# Side-chain swaps in a minibinder against a Bacteroidota glyoxalase

The target is a glyoxalase from Bacteroidota.

Target sequence: MSNPDPRLQLRPEVVTQPTSQPTEAFMHETLRPILKLQNAHFLLITRHFLAKRKVRLETLSAAQRLQQISHSIARDNRLRGLLFGCVLGQFTETELAFYLDNESEVNRRITHLLVERIQTQMEVLLLPV

Starting binder sequence: MSKEEVVEKFKEVMRERLKKLVEKMKKDLKKANEKEAKILRKKFPNAMRTAFEDNMTELSKLVAKYVNKEEMLELYKELAKVLEELIEEVRG

The predicted pose of the binder on its target:
Amino acid sequence: MSNPDPRLQLRPEVVTQPTSQPTEAFMHETLRPILKLQNAHFLLITRHFLAKRKVRLETLSAAQRLQQISHSIARDNRLRGLLFGCVLGQFTETELAFYLDNESEVNRRITHLLVERIQTQMEVLLLPV
Amino acid sequence: MSKEEVVEKFKEVMRERLKKLVEKMKKDLKKANEKEAKILRKKFPNAMRTAFEDNMTELSKLVAKYVNKEEMLELYKELAKVLEELIEEVRG
Repeated sequence: MSNPDPRLQLRPEVVTQPTSQPTEAFMHETLRPILKLQNAHFLLITRHFLAKRKVRLETLSAAQRLQQISHSIARDNRLRGLLFGCVLGQFTETELAFYLDNESEVNRRITHLLVERIQTQMEVLLLPV
Repeated sequence: MSKEEVVEKFKEVMRERLKKLVEKMKKDLKKANEKEAKILRKKFPNAMRTAFEDNMTELSKLVAKYVNKEEMLELYKELAKVLEELIEEVRG
């Protein structure tokens, strides 16, 4: 009998609507809890890369800030790789197997969720270091 | 506080936080040119939904010991309707 995976014990509870669609269930049951768990890492990593790329969010309009986050995650392979590593590193072996069987769709969902989550927390990125 | 008072406080705080996001968006739209307003309006619905989910997760802890899973789902559905109405208010 295997022991429960300790990674599951770290995750916050998320109130979600039930679904029978497998990739939709994965999003609600696995991705969203992990994104909340890793939220601080996403913000620290994103802040670091914006600084390294000399991006000054405070000089941009609200609309330009949103576009900058989308652009950075889409165009900066190292930033995206670190953010994805934070997510994938939290998968159990079963969850990783599901991801690998559904990689294209789950990658798209992870990207969308990361961009939305970081954009929603723009004010945190604007705080002085 | 009674169950009813805790549940009503929870709903009040959720509505207040959602309305603050609407007011911030309206302020940003007033400052935006036409091109920027299009971007803000396009992103606003999902930004609201993301904030709603985060606030539901945080604030539901305040009511969790007073309601069962079915009651929590009904609160979620009720507040989700409020969320969608507020989103539509900004769209026009």

Every structure and every effect on binding described here is computed, not measured.

## Trial 1

Problem: Briefly, what does S60A do to predicted binding?

Solution: Essentially nothing, so the starting design remains the incumbent. Binder Ser60, in helix 2, only grazes target Val15. Alanine drops the hydroxyl and makes no lasting contact, suggesting there is little here to lose.

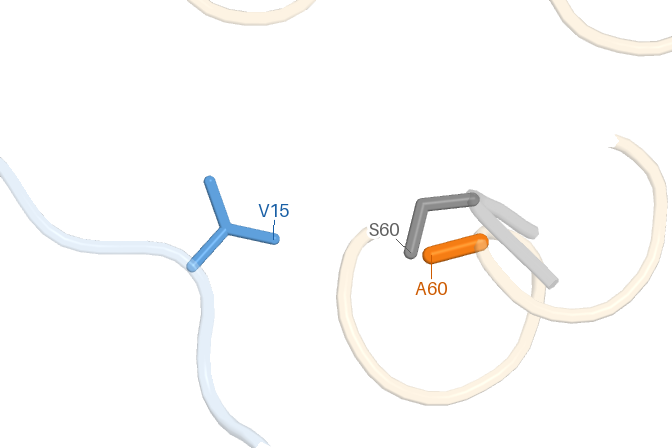
S60A beside target Val15, with the old side chain gray, the new one orange and target residues blue. Only one of the repeated predictions is pictured each time, with dashes for its possible hydrogen bonds; a bond that most other predictions lack is treated as absent in the text.

## Trial 2

Problem: How do E36R, A47S and T50S together affect recognition of the target?

Solution: Predicted recognition suffers greatly, and the swaps are dropped. In helix 2, Glu36 hydrogen-bonds to target Ser61 and rests against Ala63, while Ala47 brushes target Thr120 and Thr50 sits against it. The variant cannot be placed reliably, so neither the charge reversal nor either serine can be singled out.

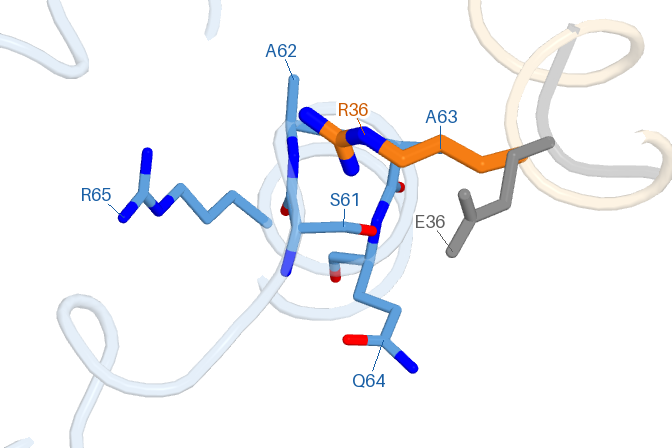
E36R overlaid on the earlier design's pose, near target Ser61, Ala63 and Gln64.

## Trial 3

Problem: Estimate whether T57S improves, impairs or maintains binding.

Solution: It likely maintains predicted binding, and the incumbent stays. Thr57 in helix 2 leans on target Lys36. Serine keeps that contact and adds a hydrogen bond to the target's Glu13 backbone, perhaps offsetting the lost methyl group.

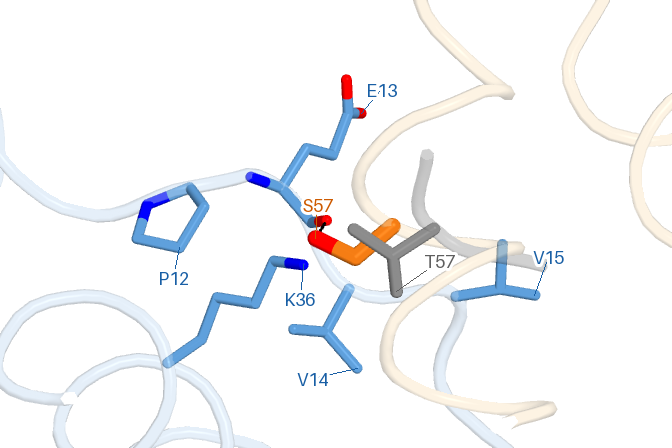
T57S with target Glu13, Val15 and Lys36.

## Trial 4

Problem: In brief, what is predicted for N46L with Y76L?

Solution: Much poorer binding, so neither is kept. Asn46 in helix 2 lies against target Glu116, and Tyr76 in helix 3 covers target Val15 and Gln17. Leucine offers neither an amide for the acid nor a broad ring for the loop. Either loss could matter, but the variant has no dependable pose to examine.

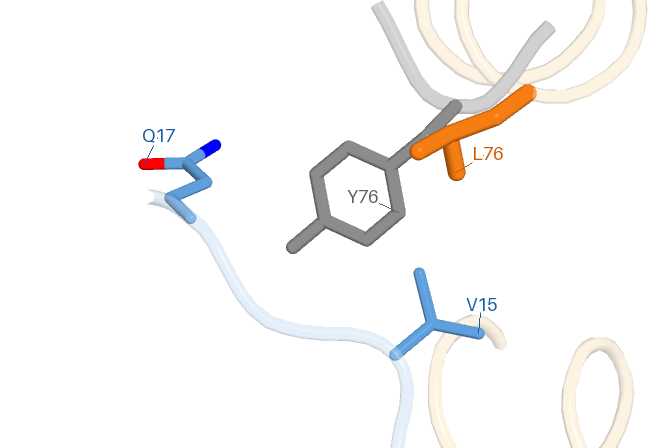
Y76L near target Val15 and Gln17.

## Trial 5

Problem: How well does the binder recognise the target with E53A, S60T and Y76D?

Solution: Far less well, by prediction, and the incumbent stands. In helix 2, Glu53 skims target Val15 and Lys36, and Ser60 skims Val15. Replacing Tyr76 with a short acid beside that same greasy valine is a plausible cause, though the swaps come together and the variant's placement is uncertain.

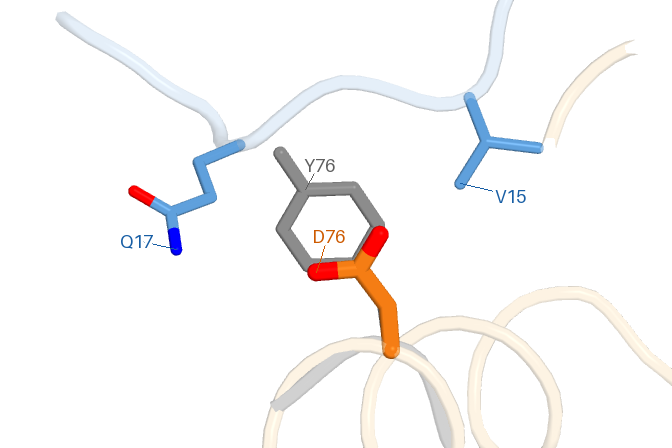
Y76D superimposed on the earlier design's pose, with target Val15 and Gln17.

## Trial 6

Problem: Would K43R with D54K improve, impair or maintain binding?

Solution: The pair likely impairs predicted binding severely and is discarded. In helix 2, Lys43 lies on target Leu66 and hydrogen-bonds to Gln119, while Asp54 forms salt bridges with target Lys36 and Arg117. Lysine at 54 would face like charges, so repulsion is a reasonable guess, although no trustworthy pose emerges and Arg43 may contribute.

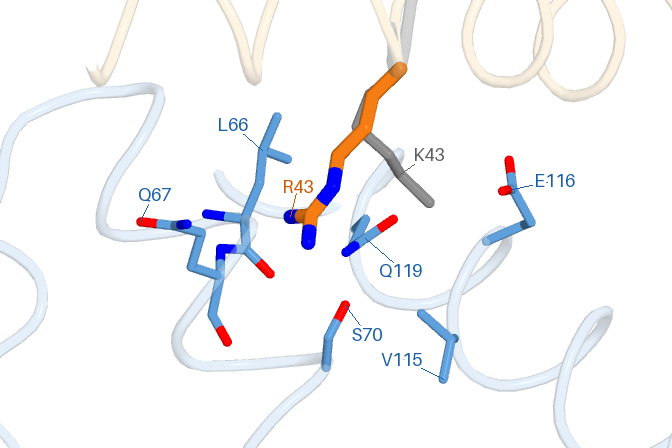
K43R laid over the earlier design's pose, near target Leu66, Glu116 and Gln119.

## Trial 7

Problem: Briefly, L21R and binding?

Solution: A large predicted improvement, and this variant becomes the incumbent. Leu21 in helix 1 has no stable contact with the target. Arginine hydrogen-bonds to the backbone of target Thr120, so its longer reach and hydrogen-bond donors probably give this helix a new anchor.

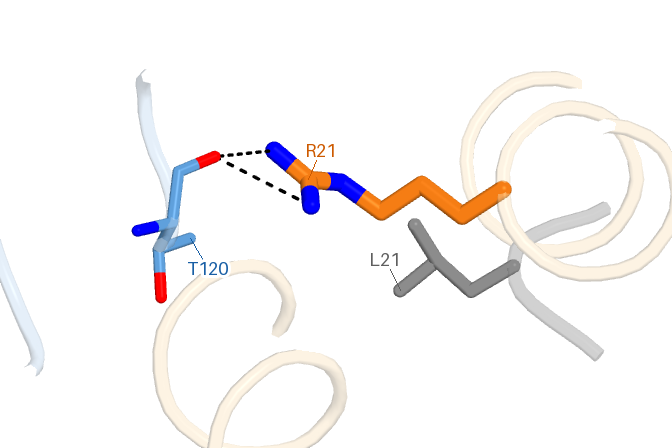
L21R with target Thr120.

## Trial 8

Problem: What effect does D54E have on recognition?

Solution: Predicted recognition suffers greatly, so aspartate stays. In the incumbent, Asp54 pairs with target Arg117. The longer glutamate keeps the charge and forms salt bridges with both Arg117 and Lys36. These contacts do not explain the loss.

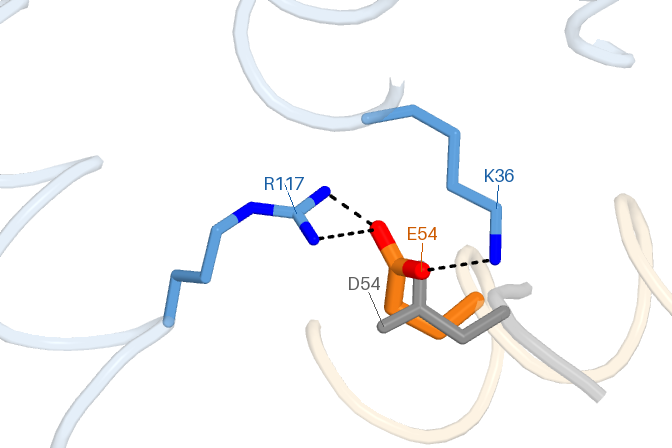
D54E with target Lys36 and Arg117.

## Trial 9

Problem: Estimate the combined effect of K43F, A47N and K77R.

Solution: Predicted binding likely improves, and all three enter the incumbent. Phe43 gives up lysine's hydrogen bond to target Gln119 but spreads its ring across Leu66, Ser70 and Gln119. Asn47 settles against target Thr120, which alanine only brushed. In helix 3, Arg77 just reaches target Gln17, where lysine had no lasting contact.

Binder Thr50 also gains contact with target Glu116, and binder Tyr76 with target Gln17. Fuller packing may explain the gain, but the credit belongs to the group.

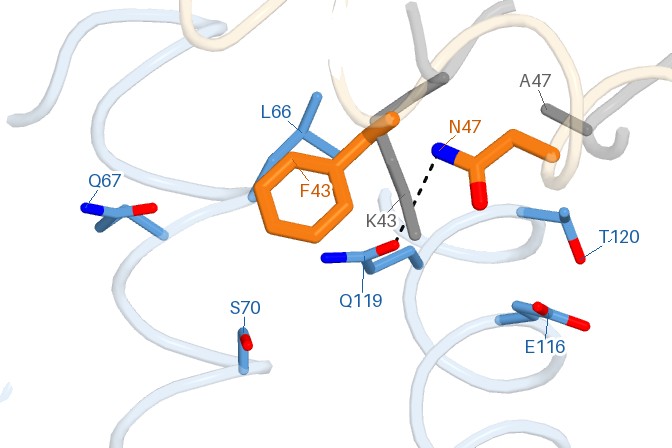
K43F and A47N with target Leu66, Ser70, Gln119 and Thr120.

## Trial 10

Problem: In short, does E36D change predicted binding?

Solution: Not appreciably, and Glu36 is retained. The shorter acid still hydrogen-bonds to target Ser61 and touches Ala63, while binder Phe43 picks up target Gln67. Either length of carboxylate appears to serve.

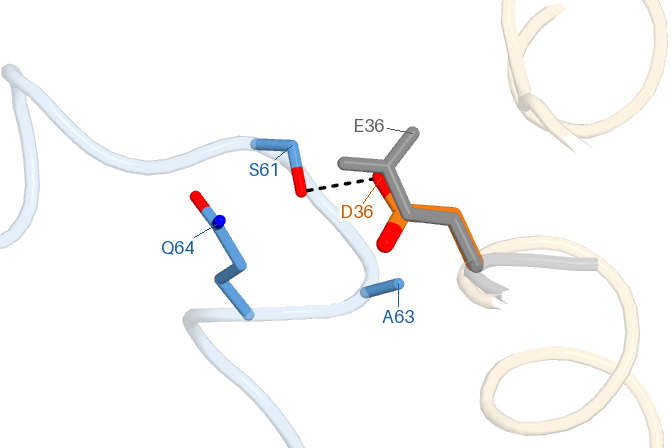
E36D with target Ser61, Ala63 and Gln64.

## Trial 11

Problem: How does recognition respond to E36W, N46S and M72G?

Solution: It is predicted to suffer badly, and the incumbent holds. Trp36 lies against target Ala63 and Gln64 but loses the hydrogen bond to Ser61. Ser46 still touches target Glu116, while Gly72 in helix 3 gives up methionine's light contact with target Val15. Binder Glu53 gains contact with target Arg32. The lost hydrogen bond or a glycine-loosened helix could be responsible.

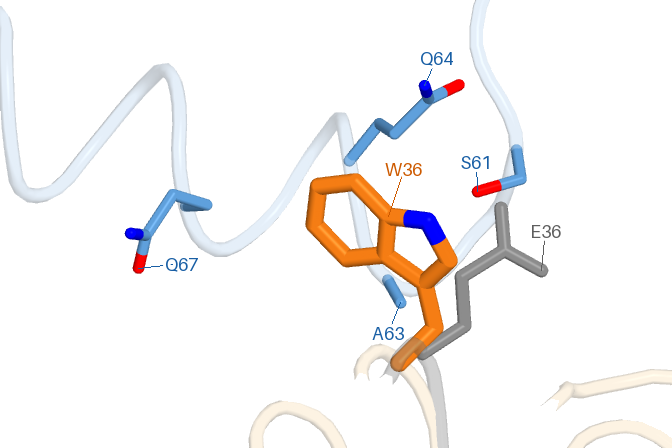
E36W with target Ser61, Ala63, Gln64 and Gln67.

## Trial 12

Problem: Is E34P expected to improve, impair or maintain binding?

Solution: It likely maintains it, and is not carried forward. Neither glutamate nor proline at this helix 2 position engages the target. Proline often disrupts helices, but may be tolerated here because it sits near the start of one.

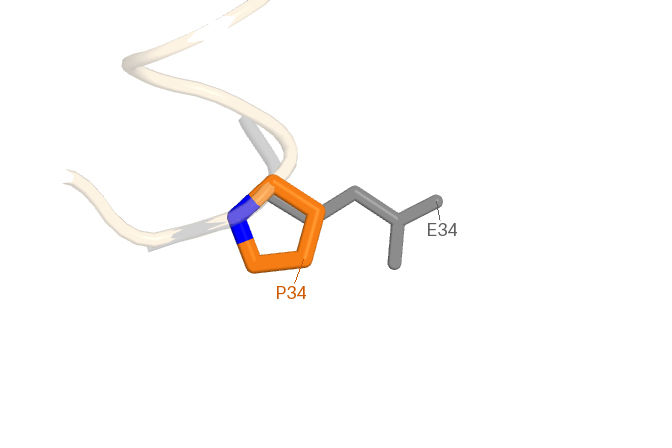
E34P, with no target residue near enough to be drawn.

## Trial 13

Problem: Briefly, what do F43R, T50I and Y76R do to predicted binding?

Solution: They impair it and are dropped. Arg43 keeps target Leu66 but loses Ser70 and Gln119, and Arg76 keeps target Val15 but loses Gln17. Ile50 touches target Glu116, Arg117 and Thr120 but cannot make threonine's hydrogen bond to Glu116.

Binder Asn47 gains a hydrogen bond to target Thr120, and binder Thr57 trades packing on target Lys36 for a hydrogen bond. Losing the aromatic rings may outweigh these additions, though no swap is isolated.

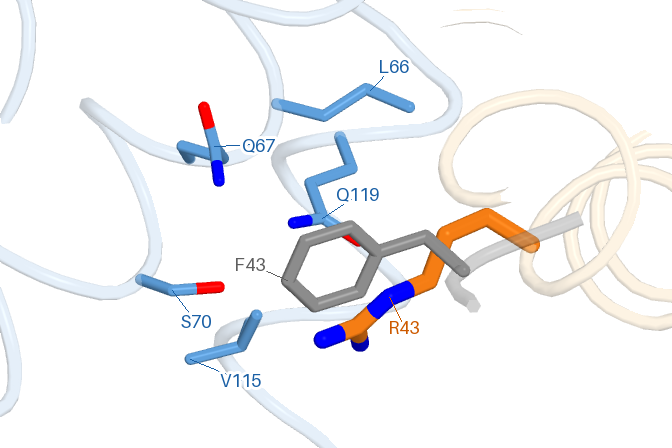
F43R with target Leu66, Ser70 and Gln119.

## Trial 14

Problem: What happens to recognition with A51V and E58D?

Solution: Predicted recognition improves, making this the incumbent. Both swaps are in helix 2. Val51 rests against target Thr120, which alanine hardly reached. Asp58 forms a salt bridge with target Lys36, where glutamate had no stable partner. Binder Glu53 also gains contact with target Arg32. Added nonpolar bulk and a better-placed charge may both help.

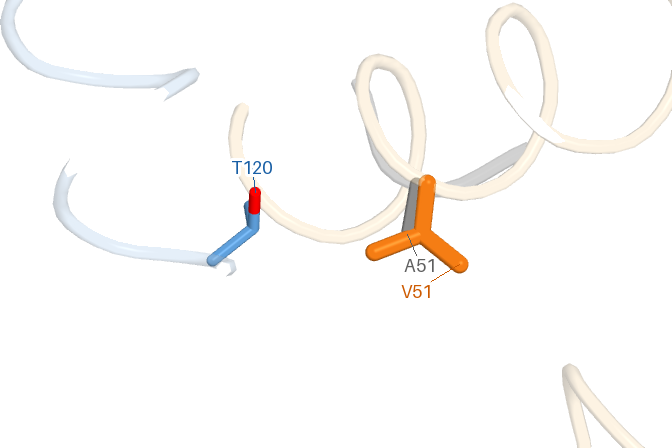
A51V with target Thr120.

## Trial 15

Problem: Estimate whether I39R with F43D helps, harms or preserves binding.

Solution: The pair likely harms predicted binding, and neither is adopted. Arg39 in helix 2 keeps isoleucine's contacts with target Ala63 and Gln67 and adds a hydrogen bond to Gln67. Asp43 retains only target Leu66, a poor partner for a charge, and binder Asn46 loses its hydrogen bond to target Glu116. The missing ring is a plausible cause, though untested alone.

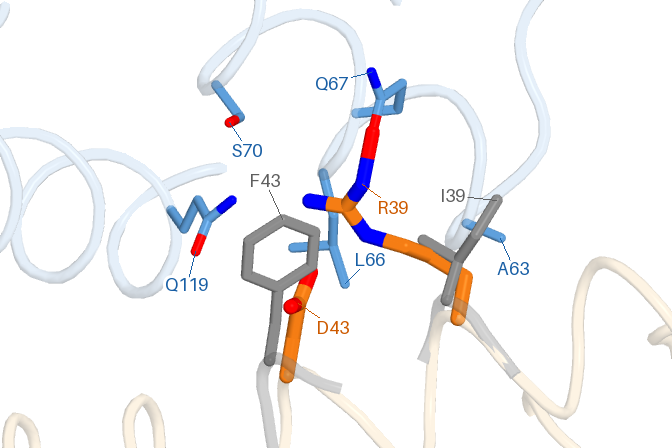
I39R and F43D with target Ala63, Leu66, Gln67, Ser70 and Gln119.

## Trial 16

Problem: In brief, how do I39L, N46S and D58E affect predicted binding?

Solution: They weaken it, so the incumbent stays. Leu39 preserves the contacts with target Ala63 and Gln67. Ser46 touches target Glu116 without asparagine's hydrogen bond, and Glu58 only grazes target Lys36, losing the salt bridge. Binder Glu53 also loses its packing and salt bridge with target Arg32. Together, these polar losses probably account for the decline.

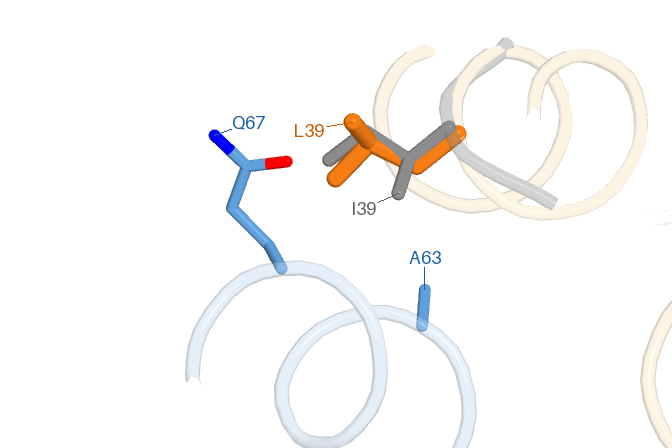
I39L with target Ala63 and Gln67.

## Trial 17

Problem: How does T50V affect recognition of the target?

Solution: Predicted recognition looks essentially the same, and threonine stays. The similarly shaped valine keeps the contacts with target Glu116 and Thr120 and adds Arg117. Shape seems to matter more here than the hydroxyl.

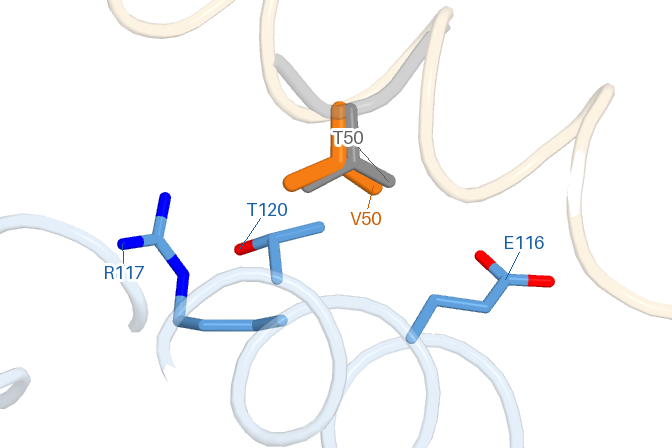
T50V with target Glu116, Arg117 and Thr120.

## Trial 18

Problem: Estimate the effect of D54E on the current incumbent.

Solution: It likely maintains predicted binding, and Asp54 stays. Both acids form salt bridges with target Lys36 and Arg117. Binder Met56 gains contact with target Val15 as binder Met72 loses it, and binder Thr57 gains a hydrogen bond to that valine's backbone. The same swap fares far worse in trial 8, so its effect seems to depend on the surrounding design.

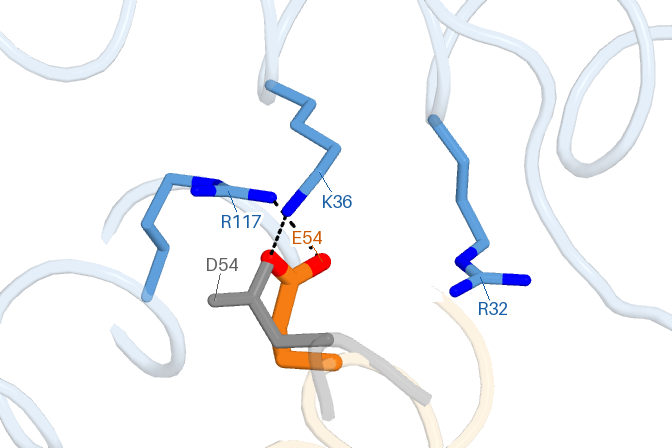
D54E with target Arg32, Lys36 and Arg117.

## The final design

The best design comes from trial 14 and carries L21R, K43F, A47N, A51V, E58D and K77R. Its predicted binding is far better than that of the start, and its interface is modelled with confidence.

Final sequence: MSKEEVVEKFKEVMRERLKKRVEKMKKDLKKANEKEAKILRKFFPNNMRTVFEDNMTDLSKLVAKYVNKEEMLELYRELAKVLEELIEEVRG

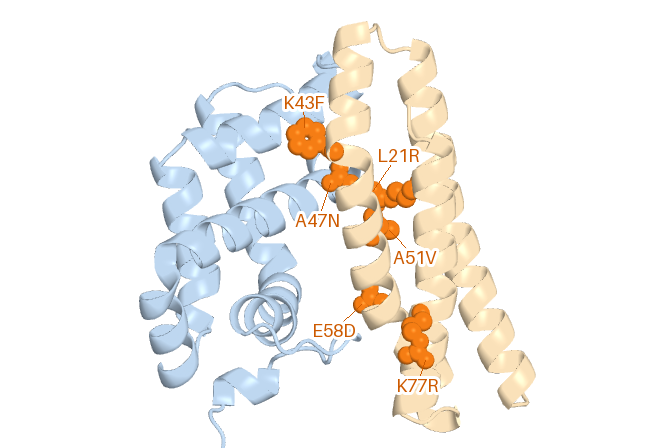
The final complex, with the target pale blue, the binder pale orange and side chains that differ from the start as orange spheres.

## What this target wants from a binder

The predictions favor arginine at binder position 21, the only swap to give a gain alone. In the final model it reaches the target's Thr120 backbone and Glu123.

Helix 2 carries most of the interface, and evidence there comes largely from grouped swaps. The predictions favor acids at binder positions 53, 54 and 58, facing target Arg32, Lys36 and Arg117, with aspartate the safer choice at 54 and 58. Either acid suits position 36, opposite target Ser61.

For packing, they favor binder Phe43 over target Leu66, Ser70 and Gln119, with Ile39 and Leu40 against target Ala63. Around target Glu116, Gln119 and Thr120, they favor amides at binder positions 46 and 47, threonine or valine at 50, and valine at 51. In helix 3, Met72 and Tyr76 cover the target's Val15 loop.

Changes to avoid, judging from groups that fare worse in prediction, include a positive charge at binder position 54, arginine or tryptophan at 36, arginine or aspartate at 43, and replacing Asn46 or Tyr76.